Side-chain variation at the interface between a nanobody and a bacterial MoaD-related protein

The target was a bacterial molybdopterin cofactor biosynthesis MoaD-related C-terminal domain-containing protein, or possibly one domain of it: MCYQSEEVHAIPLWLLREYLKDLGGTADDEHTVVGEGWTAKLIQLRPKEVGSLRVGQVKVAFSGRSEAISQLRTQFHKKTIRAGA

The starting binder was a nanobody of 124 residues: QVQLVESGGGLVQPGGSLRLSCAASGFTFSDYTMNWVRQPPGKGLEWVSGIFHEDDFTTYADSVEGRFTIIRDNDKKMVYLQMTSLKTEDTAVYYCAREIAAYFYPLRLGLLVEGQGTQVTVSS

A model of the two together, with the target as the first chain:
């Protein structure tokens, strides 16, 4: 069963890749991280204007087993939250 | 001007239930993942739950999973936290927070607490 979802983050691509590796992934190439039951692809998007700032955006596209993606997204969310606290 | 107004807190006995509300204004609500955080007495902020703007995927801290439910209503610009099976350790001021760019130098803000919060007290 293959489940797909995506998220967009204002976090540099290299850092998102490190978070995914910390969560058990192995970089298949510069923009793909593969873990048990999941694949995450990192796509650099055009910057978003936030007030006077230009903020880089990265799309993270998940695919894989539904349970693996759900667990990964929960742990990944905890990583992205801690970056700002 | 961004505003987040939390309400629905109160005094409740262990095992009880409460529903917190967060009314948002001053920003494009549907563009932000929203979260609840809490501050227990004498402690720092603790993340509780989040709900993604892209697909309403929900996340929960281990301590509340199975007991709390986060809900969003983009039309009304509201976030709710349905709390059940409350325990004394759930006593805290609860804030809703929107996620912002995590690497805003120098603060690296992932969550921005912008309201005054609502007090939840669980006591026998």
């Amino acid at each position: 069963m293959c489940y797909q979802s995506e998220e967009v983050h204002a976090i540099p691509l290299w850092l998102l890749r490190e978070y995914l590796k910390d969560l058990g992934g192995t970089a298949d190439d510069e923009h793909t991280v593969v873990g048990e039951g999941w694949t995450a692809k990192l796509i650099q998007l055009r910057p978003k204007e936030v007030g006077s700032l230009r903020v880089g955006q990265v799309k993270v596209a998940f695919s894989g087993r539904s349970e693996a993606i759900s667990q990964l997204r929960t742990q990944f969310h905890k990583k992205t939250i801690r970056a700002g606290a | 001007q961004v505003q987040l107004v939390e309400s629905g807190g109160g005094l409740v006995q262990p095992g009880g239930s409460l529903r917190l509300s967060c009314a948002a204004s001053g920003f494009t609500f549907s563009d932000y993942t929203m979260n609840w955080v809490r501050q227990p007495p004498g402690k720092g902020l603790e993340w509780v739950s989040g709900i993604f703007h892209e697909d309403d995927f929900t996340t929960y801290a281990d301590s509340v999973e199975g007991r709390f439910t986060i809900i969003r209503d983009n039309d009304k610009k509201m976030v709710y936290l349905q709390m059940t099976s409350l325990k004394t350790e759930d006593t805290a001021v609860y804030y809703c927070a929107r996620e912002i760019a995590a690497y805003f130098y120098p603060l690296r803000l992932g969550l921005l607490v912008e309201g005054q919060g609502t007090q939840v007290t669980v006591s026998s």

All structures and binding outcomes described here were computational predictions, and none was measured experimentally. Numbering is sequential along each chain and follows no antibody scheme.

The site included a helical stretch of the target bearing S70, R73, T74, H77, K78 and I81. Binder W47, F52, F57 and T59 lay against it, while binder D55 and D62 formed salt bridges to target R73 and K78, respectively. The binder's third complementarity-determining region (CDR3) reached a largely nonpolar patch comprising target A10, I11, P12, L53 and V55. In each round, binder mutations were introduced into the incumbent, the best design so far, and the variant was ranked against it.

1. D55Y/T59H altered the binder's CDR2 region, where D55 paired with target R73, and T59 contacted target T74 and hydrogen-bonded to H77. Predicted affinity, with the starting design as reference, decreased sharply. The variant could not be placed reliably, perhaps because the bulkier rings disrupted these polar interactions.

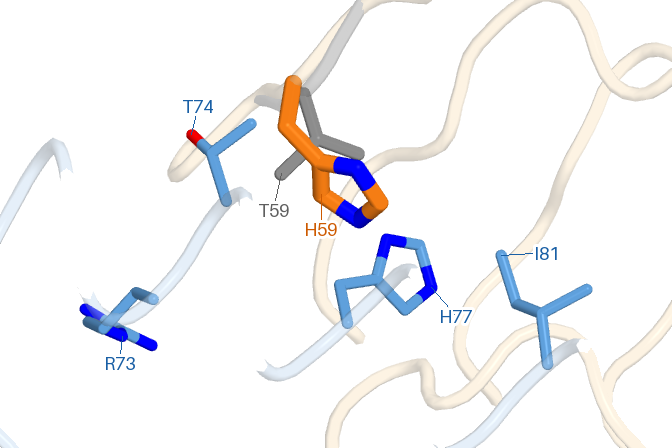
T59H overlaid on the earlier pose near target R73, T74 and H77, with the old side chain gray, the new one orange and target residues blue. Only one of the repeated predictions is pictured each time, with dashes for its possible hydrogen bonds; the text counts only contacts that most of the models share.

2. F52S/R108W replaced a CDR2 ring resting on target E7, R73 and H77 and a CDR3 arginine grazing target A83 to A85. When the pair was introduced, predicted binding was greatly weakened. No dependable binding mode emerged; serine probably could not fill the space left by the ring, although tryptophan may also have interfered.

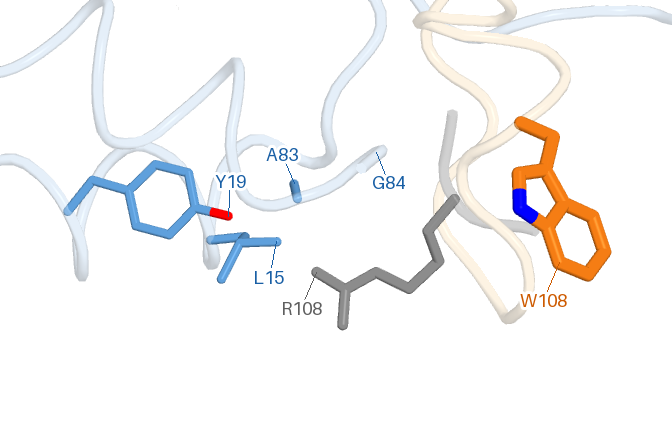
R108W overlaid on the earlier pose, with target L15, Y19, A83 and G84.

3. D55E/L109I lengthened the acid paired with target R73 and reshaped a CDR3 leucine that brushed target G84. Modelled binding worsened greatly. The binder's placement became uncertain despite two conservative mutations, suggesting that the salt bridge depended on reach as well as charge.

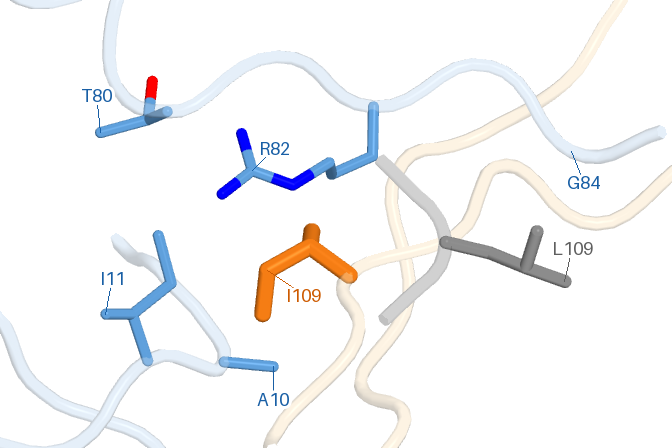
L109I with target A10, I11, T80, R82 and G84.

4. G50Y/L109Y put tyrosines at positions in marginal contact with target H77 and G84, respectively. Computed affinity fell far below the incumbent's. The complex was poorly defined, possibly because a ring in place of binder G50 crowded the target helix.

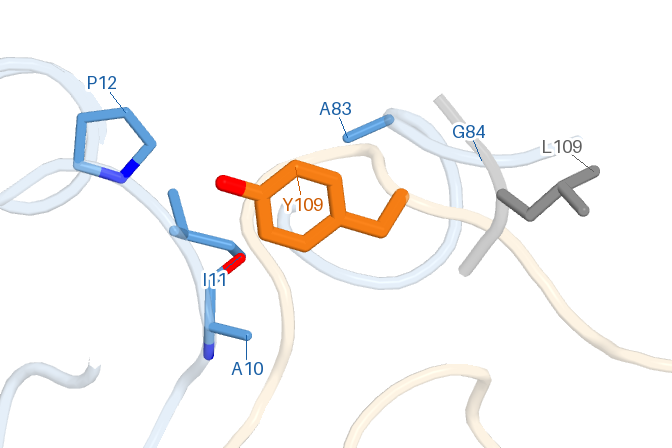
L109Y overlaid on the earlier pose, with target A10, I11, P12, A83 and G84.

5. F57L/Y103W changed two aromatics: F57 lay against target S70 and R73, while Y103 covered target A10, I11 and P12 and hydrogen-bonded to the G56 backbone. With both introduced, predicted binding was weakened, and the starting design remained the incumbent. New contacts could not be assigned, but either mutation might have spoiled a close fit.

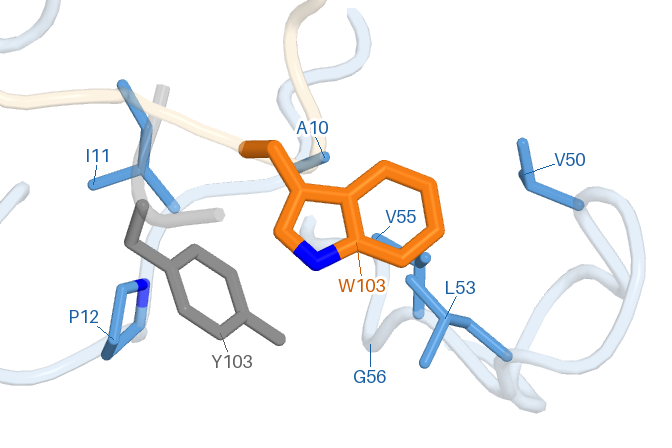
Y103W overlaid on the earlier pose, with target A10, I11, P12 and G56.

6. A101G/L112D concerned CDR3, where A101 skimmed target A10 and V55 and L112 had no persistent partner. Predicted binding improved, and the variant became the incumbent. G101 only grazed target A10, D112 made no lasting contact, and binder Y103 lost its packing with target I11. The contacts did not explain the gain.

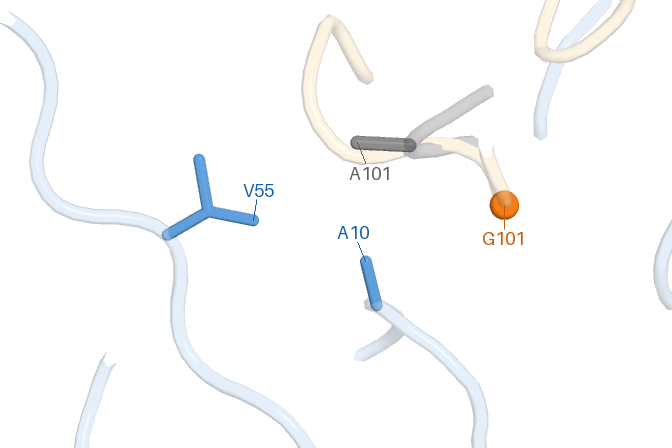
A101G with target A10 and V55.

7. A102K/F104Y changed an alanine now lightly touching target A10, A83 and G84 and a phenylalanine now lacking stable contact. Relative to the new incumbent, expected affinity decreased. K102 merely brushed target A10, and Y104 target A10 and V55. A long, charged lysine may have been ill suited to this nonpolar patch.

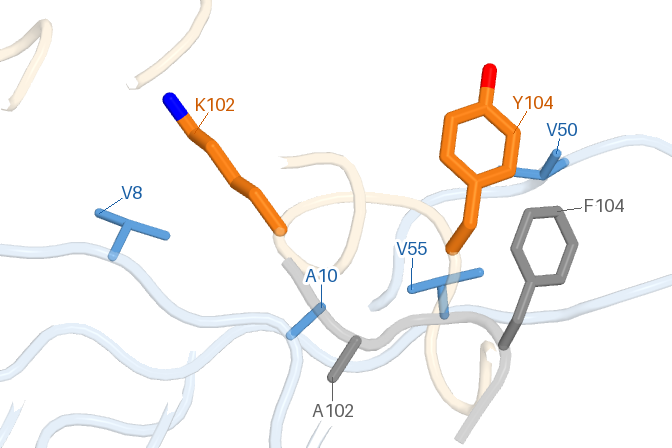
A102K/F104Y, with the earlier binder overlaid on the new pose, near target V8, A10, V50 and V55.

8. R108G/L109G removed two CDR3 side chains, the first grazing target G84 and the second without a regular partner. When these glycines were introduced, modelled binding was weakened. G108 still skimmed target G84, and G109 lightly met target I81 and A83 to A85. Together with binder G110, they may have made the loop too flexible.

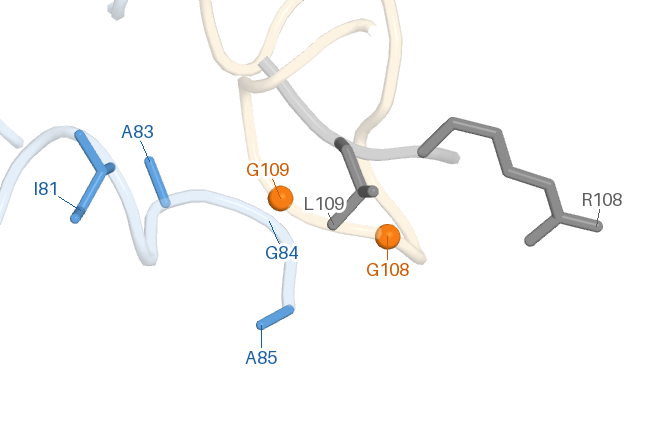
R108G/L109G with target I81, A83, G84 and A85.

9. F104Y/Y105I added a hydroxyl to the unengaged F104 and replaced a tyrosine that brushed target A83 and G84. Computed binding improved, and both mutations were carried forward. Y104 settled against target A10, I11, P12 and V55, and I105 against target V50, so burial of nonpolar surface probably contributed. Comparison with round 7 suggested that the effect of F104Y depended on its neighbours.

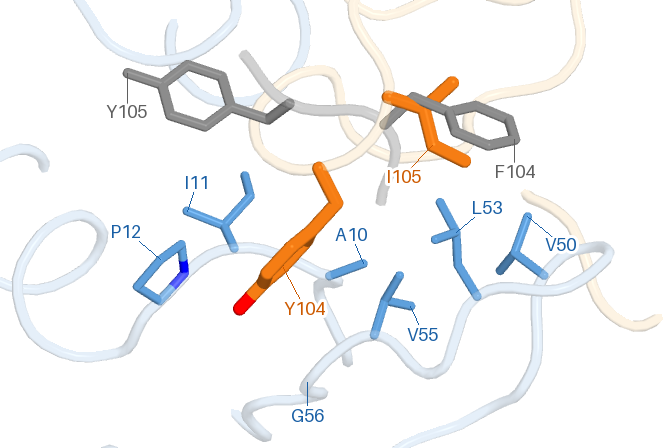
F104Y/Y105I with target A10, I11, P12, V50 and V55.

10. Y104S/L111F removed the ring covering target A10, I11, P12 and V55 and enlarged a leucine by then without steady contact. Predicted affinity decreased steeply. F111 rested on target I81, but S104 only grazed target L53 and V55, and binder Y103 and I105 lost their packing with target L15 and V50, respectively. The tyrosine may have supported the surrounding loop.

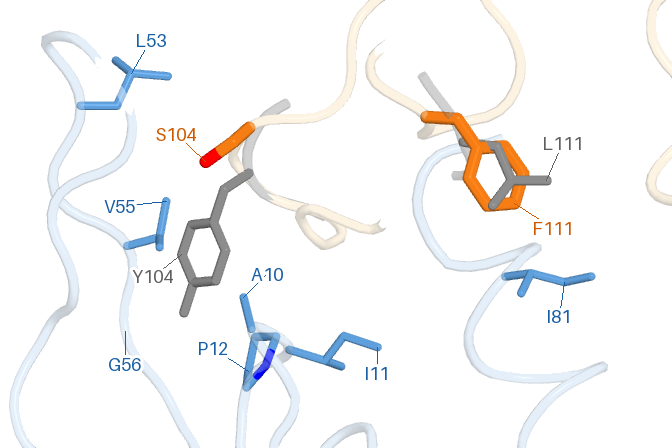
Y104S/L111F with target A10, I11, P12, L53, V55 and I81.

11. F52R/L109V replaced the ring seated on target E7, R73 and H77 and shortened a leucine skimming target I81 and R82. Once these entered the incumbent, predicted binding was severely weakened. The binder had no reliable orientation, and loss of the phenyl ring was a plausible cause, as in round 2.

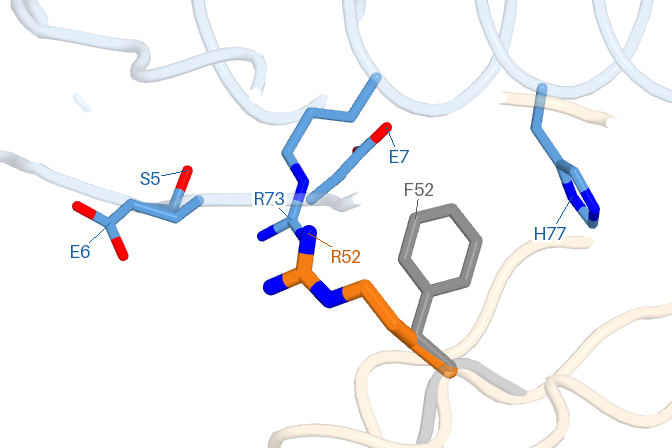
F52R overlaid on the earlier pose, with target E7, R73 and H77.

12. F52Y/F57R hydroxylated that same ring and replaced the one lying on target S70 and R73. Modelled binding worsened markedly. The geometry of the complex was uncertain; the hydroxyl may have lacked room, or the new arginine may have been repelled by target R73.

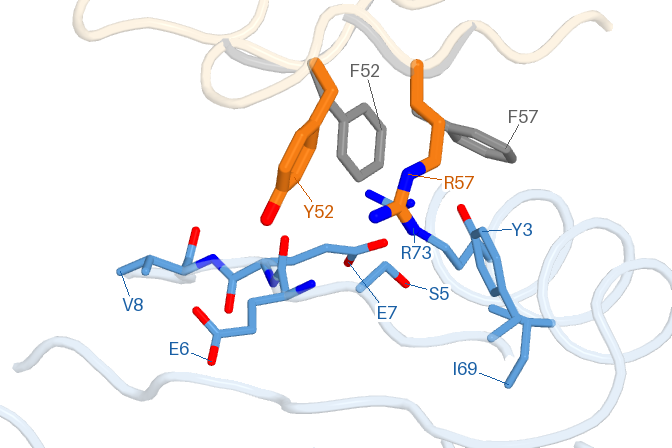
F52Y/F57R overlaid on the earlier pose, with target S5, E7, I69 and R73.

13. I100D/G110A changed a CDR3 isoleucine grazing target A10 and a glycine whose backbone hydrogen-bonded to that of target I81. Expected affinity dropped far below the incumbent's. D100 found no stable partner, and A110 only brushed target T80 and I81. Packing was also lost between binder F52 and target R73, and between binder Y104 and target A10 and V55. The added methyl or charge may have displaced the loop.

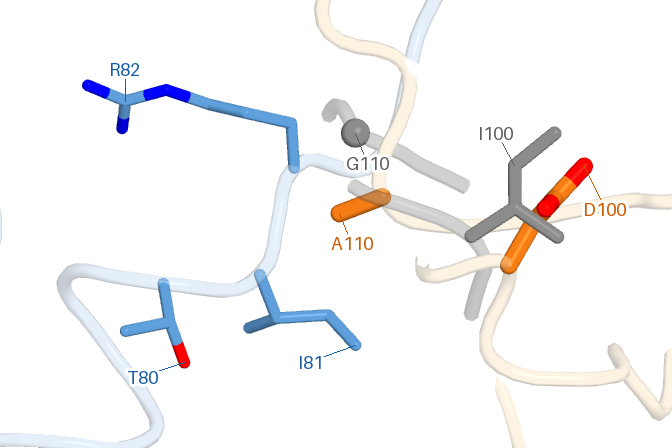
I100D/G110A with target T80, I81 and R82.

14. Y32H/Y103M replaced a CDR1 tyrosine skimming target K48 and the CDR3 tyrosine then resting on target P12 and L15. When both were introduced, computed binding was greatly weakened. H32 made no lasting contact, M103 only grazed target A10, and binder Y104 and I105 lost their packing with target A10 and V50, respectively. Flexible methionine was probably a poor substitute for a rigid ring.

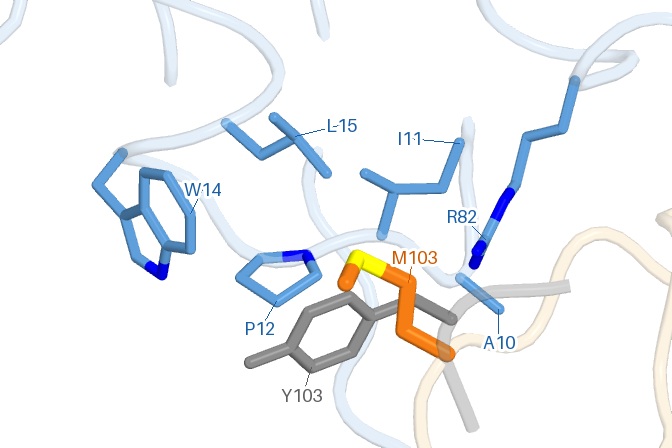
Y103M with target A10, I11, P12 and L15.

15. I105Y/L109G restored tyrosine where isoleucine lay against target V50 and removed the side chain brushing target I81 and R82. Predicted binding improved, and the variant became the incumbent. Y105 only skimmed target L53, and G109 target T80 to A83, while binder Y103 and Y104 gave up packing with target L15 and P12, respectively. These contacts offered no clear explanation, although glycine may have eased the backbone when binder R108 was retained, as it had not been in round 8.

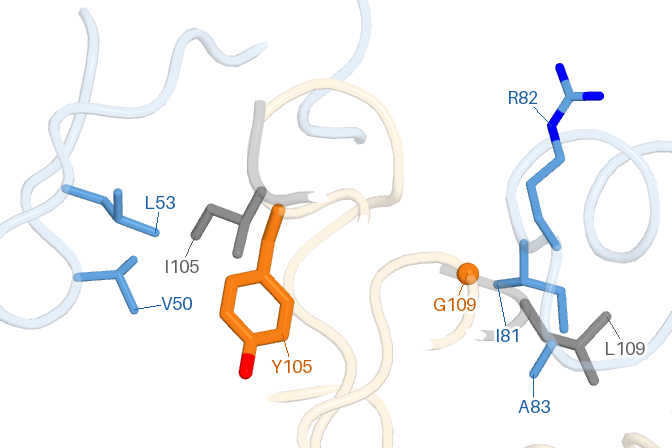
I105Y/L109G with target V50, L53, I81, R82 and A83.

16. Y104F/Y105W removed the hydroxyl from a ring contacting target A10, V55 and G56 and enlarged its neighbour, which grazed target L53. Modelled affinity decreased sharply against the incumbent. F104 kept target A10 and V55 but not G56, and W105 had no persistent contact. The hydroxyl may have helped seat the ring, or tryptophan may have been too bulky.

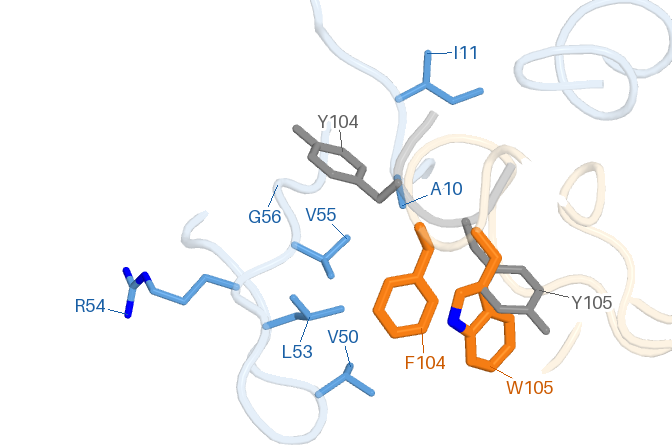
Y104F/Y105W with target A10, L53, V55 and G56.

17. Y32V/E99D replaced a tyrosine lightly touching target K48 and V50 and shortened the CDR3 glutamate that hydrogen-bonded to target H77 and lay against I81. With these introduced, predicted binding was much weakened. V32 had no steady partner, and D99 merely brushed target H77 and I81, presumably being too short to keep the hydrogen bond.

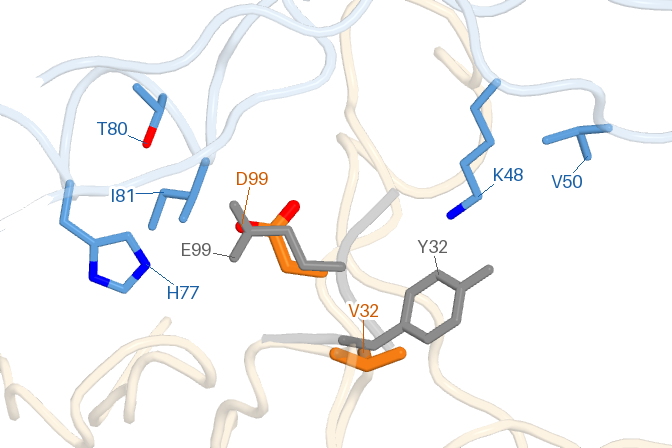
Y32V/E99D with target K48, V50, H77 and I81.

18. D55E/Y105A lengthened the salt-bridge partner of target R73 and truncated the tyrosine skimming target L53. Computed binding worsened greatly. No trustworthy placement was obtained, as in both earlier rounds that altered binder D55, which implicated this position without isolating it.

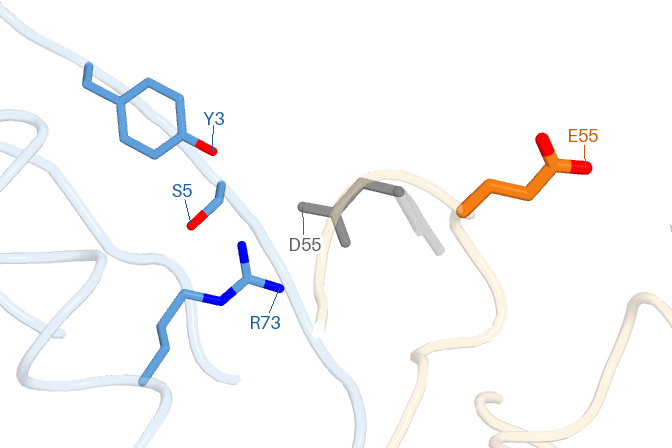
D55E overlaid on the earlier pose, with target Y3, S5 and R73.

19. Y32L/I100Y changed the tyrosine grazing target K48 and V50 and an isoleucine now seated on target V50. Predicted affinity fell steeply relative to the incumbent. Neither new residue held a stable contact, and binder Y104 lost its packing with target G56, although binder L111 came to rest on target I81. The fit around target V50 may have depended on the original shapes.

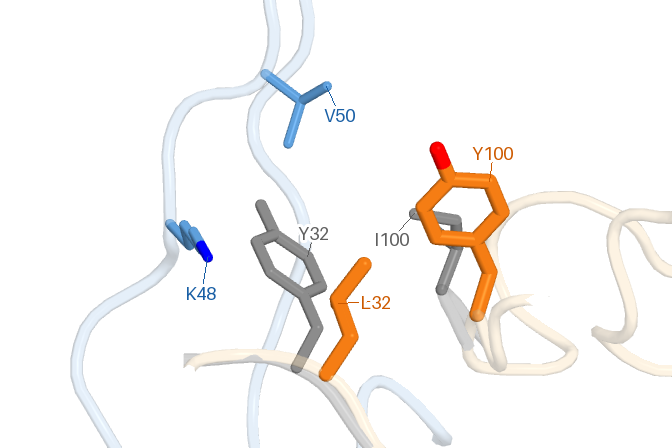
Y32L/I100Y with target K48 and V50.

The best design overall was that of round 15, which differed from the start by A101G/F104Y/L109G/L112D: QVQLVESGGGLVQPGGSLRLSCAASGFTFSDYTMNWVRQPPGKGLEWVSGIFHEDDFTTYADSVEGRFTIIRDNDKKMVYLQMTSLKTEDTAVYYCAREIGAYYYPLRGGLDVEGQGTQVTVSS

Its predicted binding was far better than that of the starting design, and its interface was modelled with confidence.

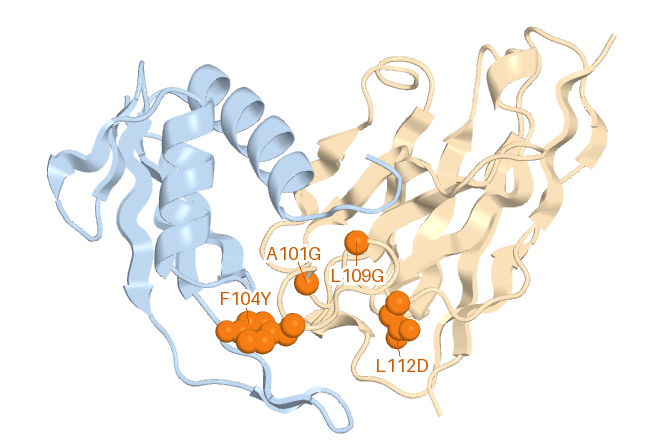
The final complex, with the target pale blue, the binder pale orange and side chains differing from the start as orange spheres.

Because mutations were always paired, preferences at single positions remained inferences. Along the target helix, the predictions favored a binder with aromatic packing from W47, F52 and F57, hydrogen bonds from T59 and E99 to target H77, and salt bridges from D55 and D62 to target R73 and K78. Binder E54 added a hydrogen bond to the backbone of target V8. On the nonpolar patch, they favored binder I100 against target V50, binder Y103 against target I11 and P12, and binder Y104 against target A10, V55 and G56. Binder glycines at 101, 109 and 110 and aspartate at 112 accompanied this arrangement, and position 105 accepted tyrosine or isoleucine. The predictions argued against replacing binder F52, F57, I100 or the tyrosines at 32, 103 and 104, against bulk at 50 or charge at 102, and against changing the length of the acids at 55 and 99, even by one methylene group.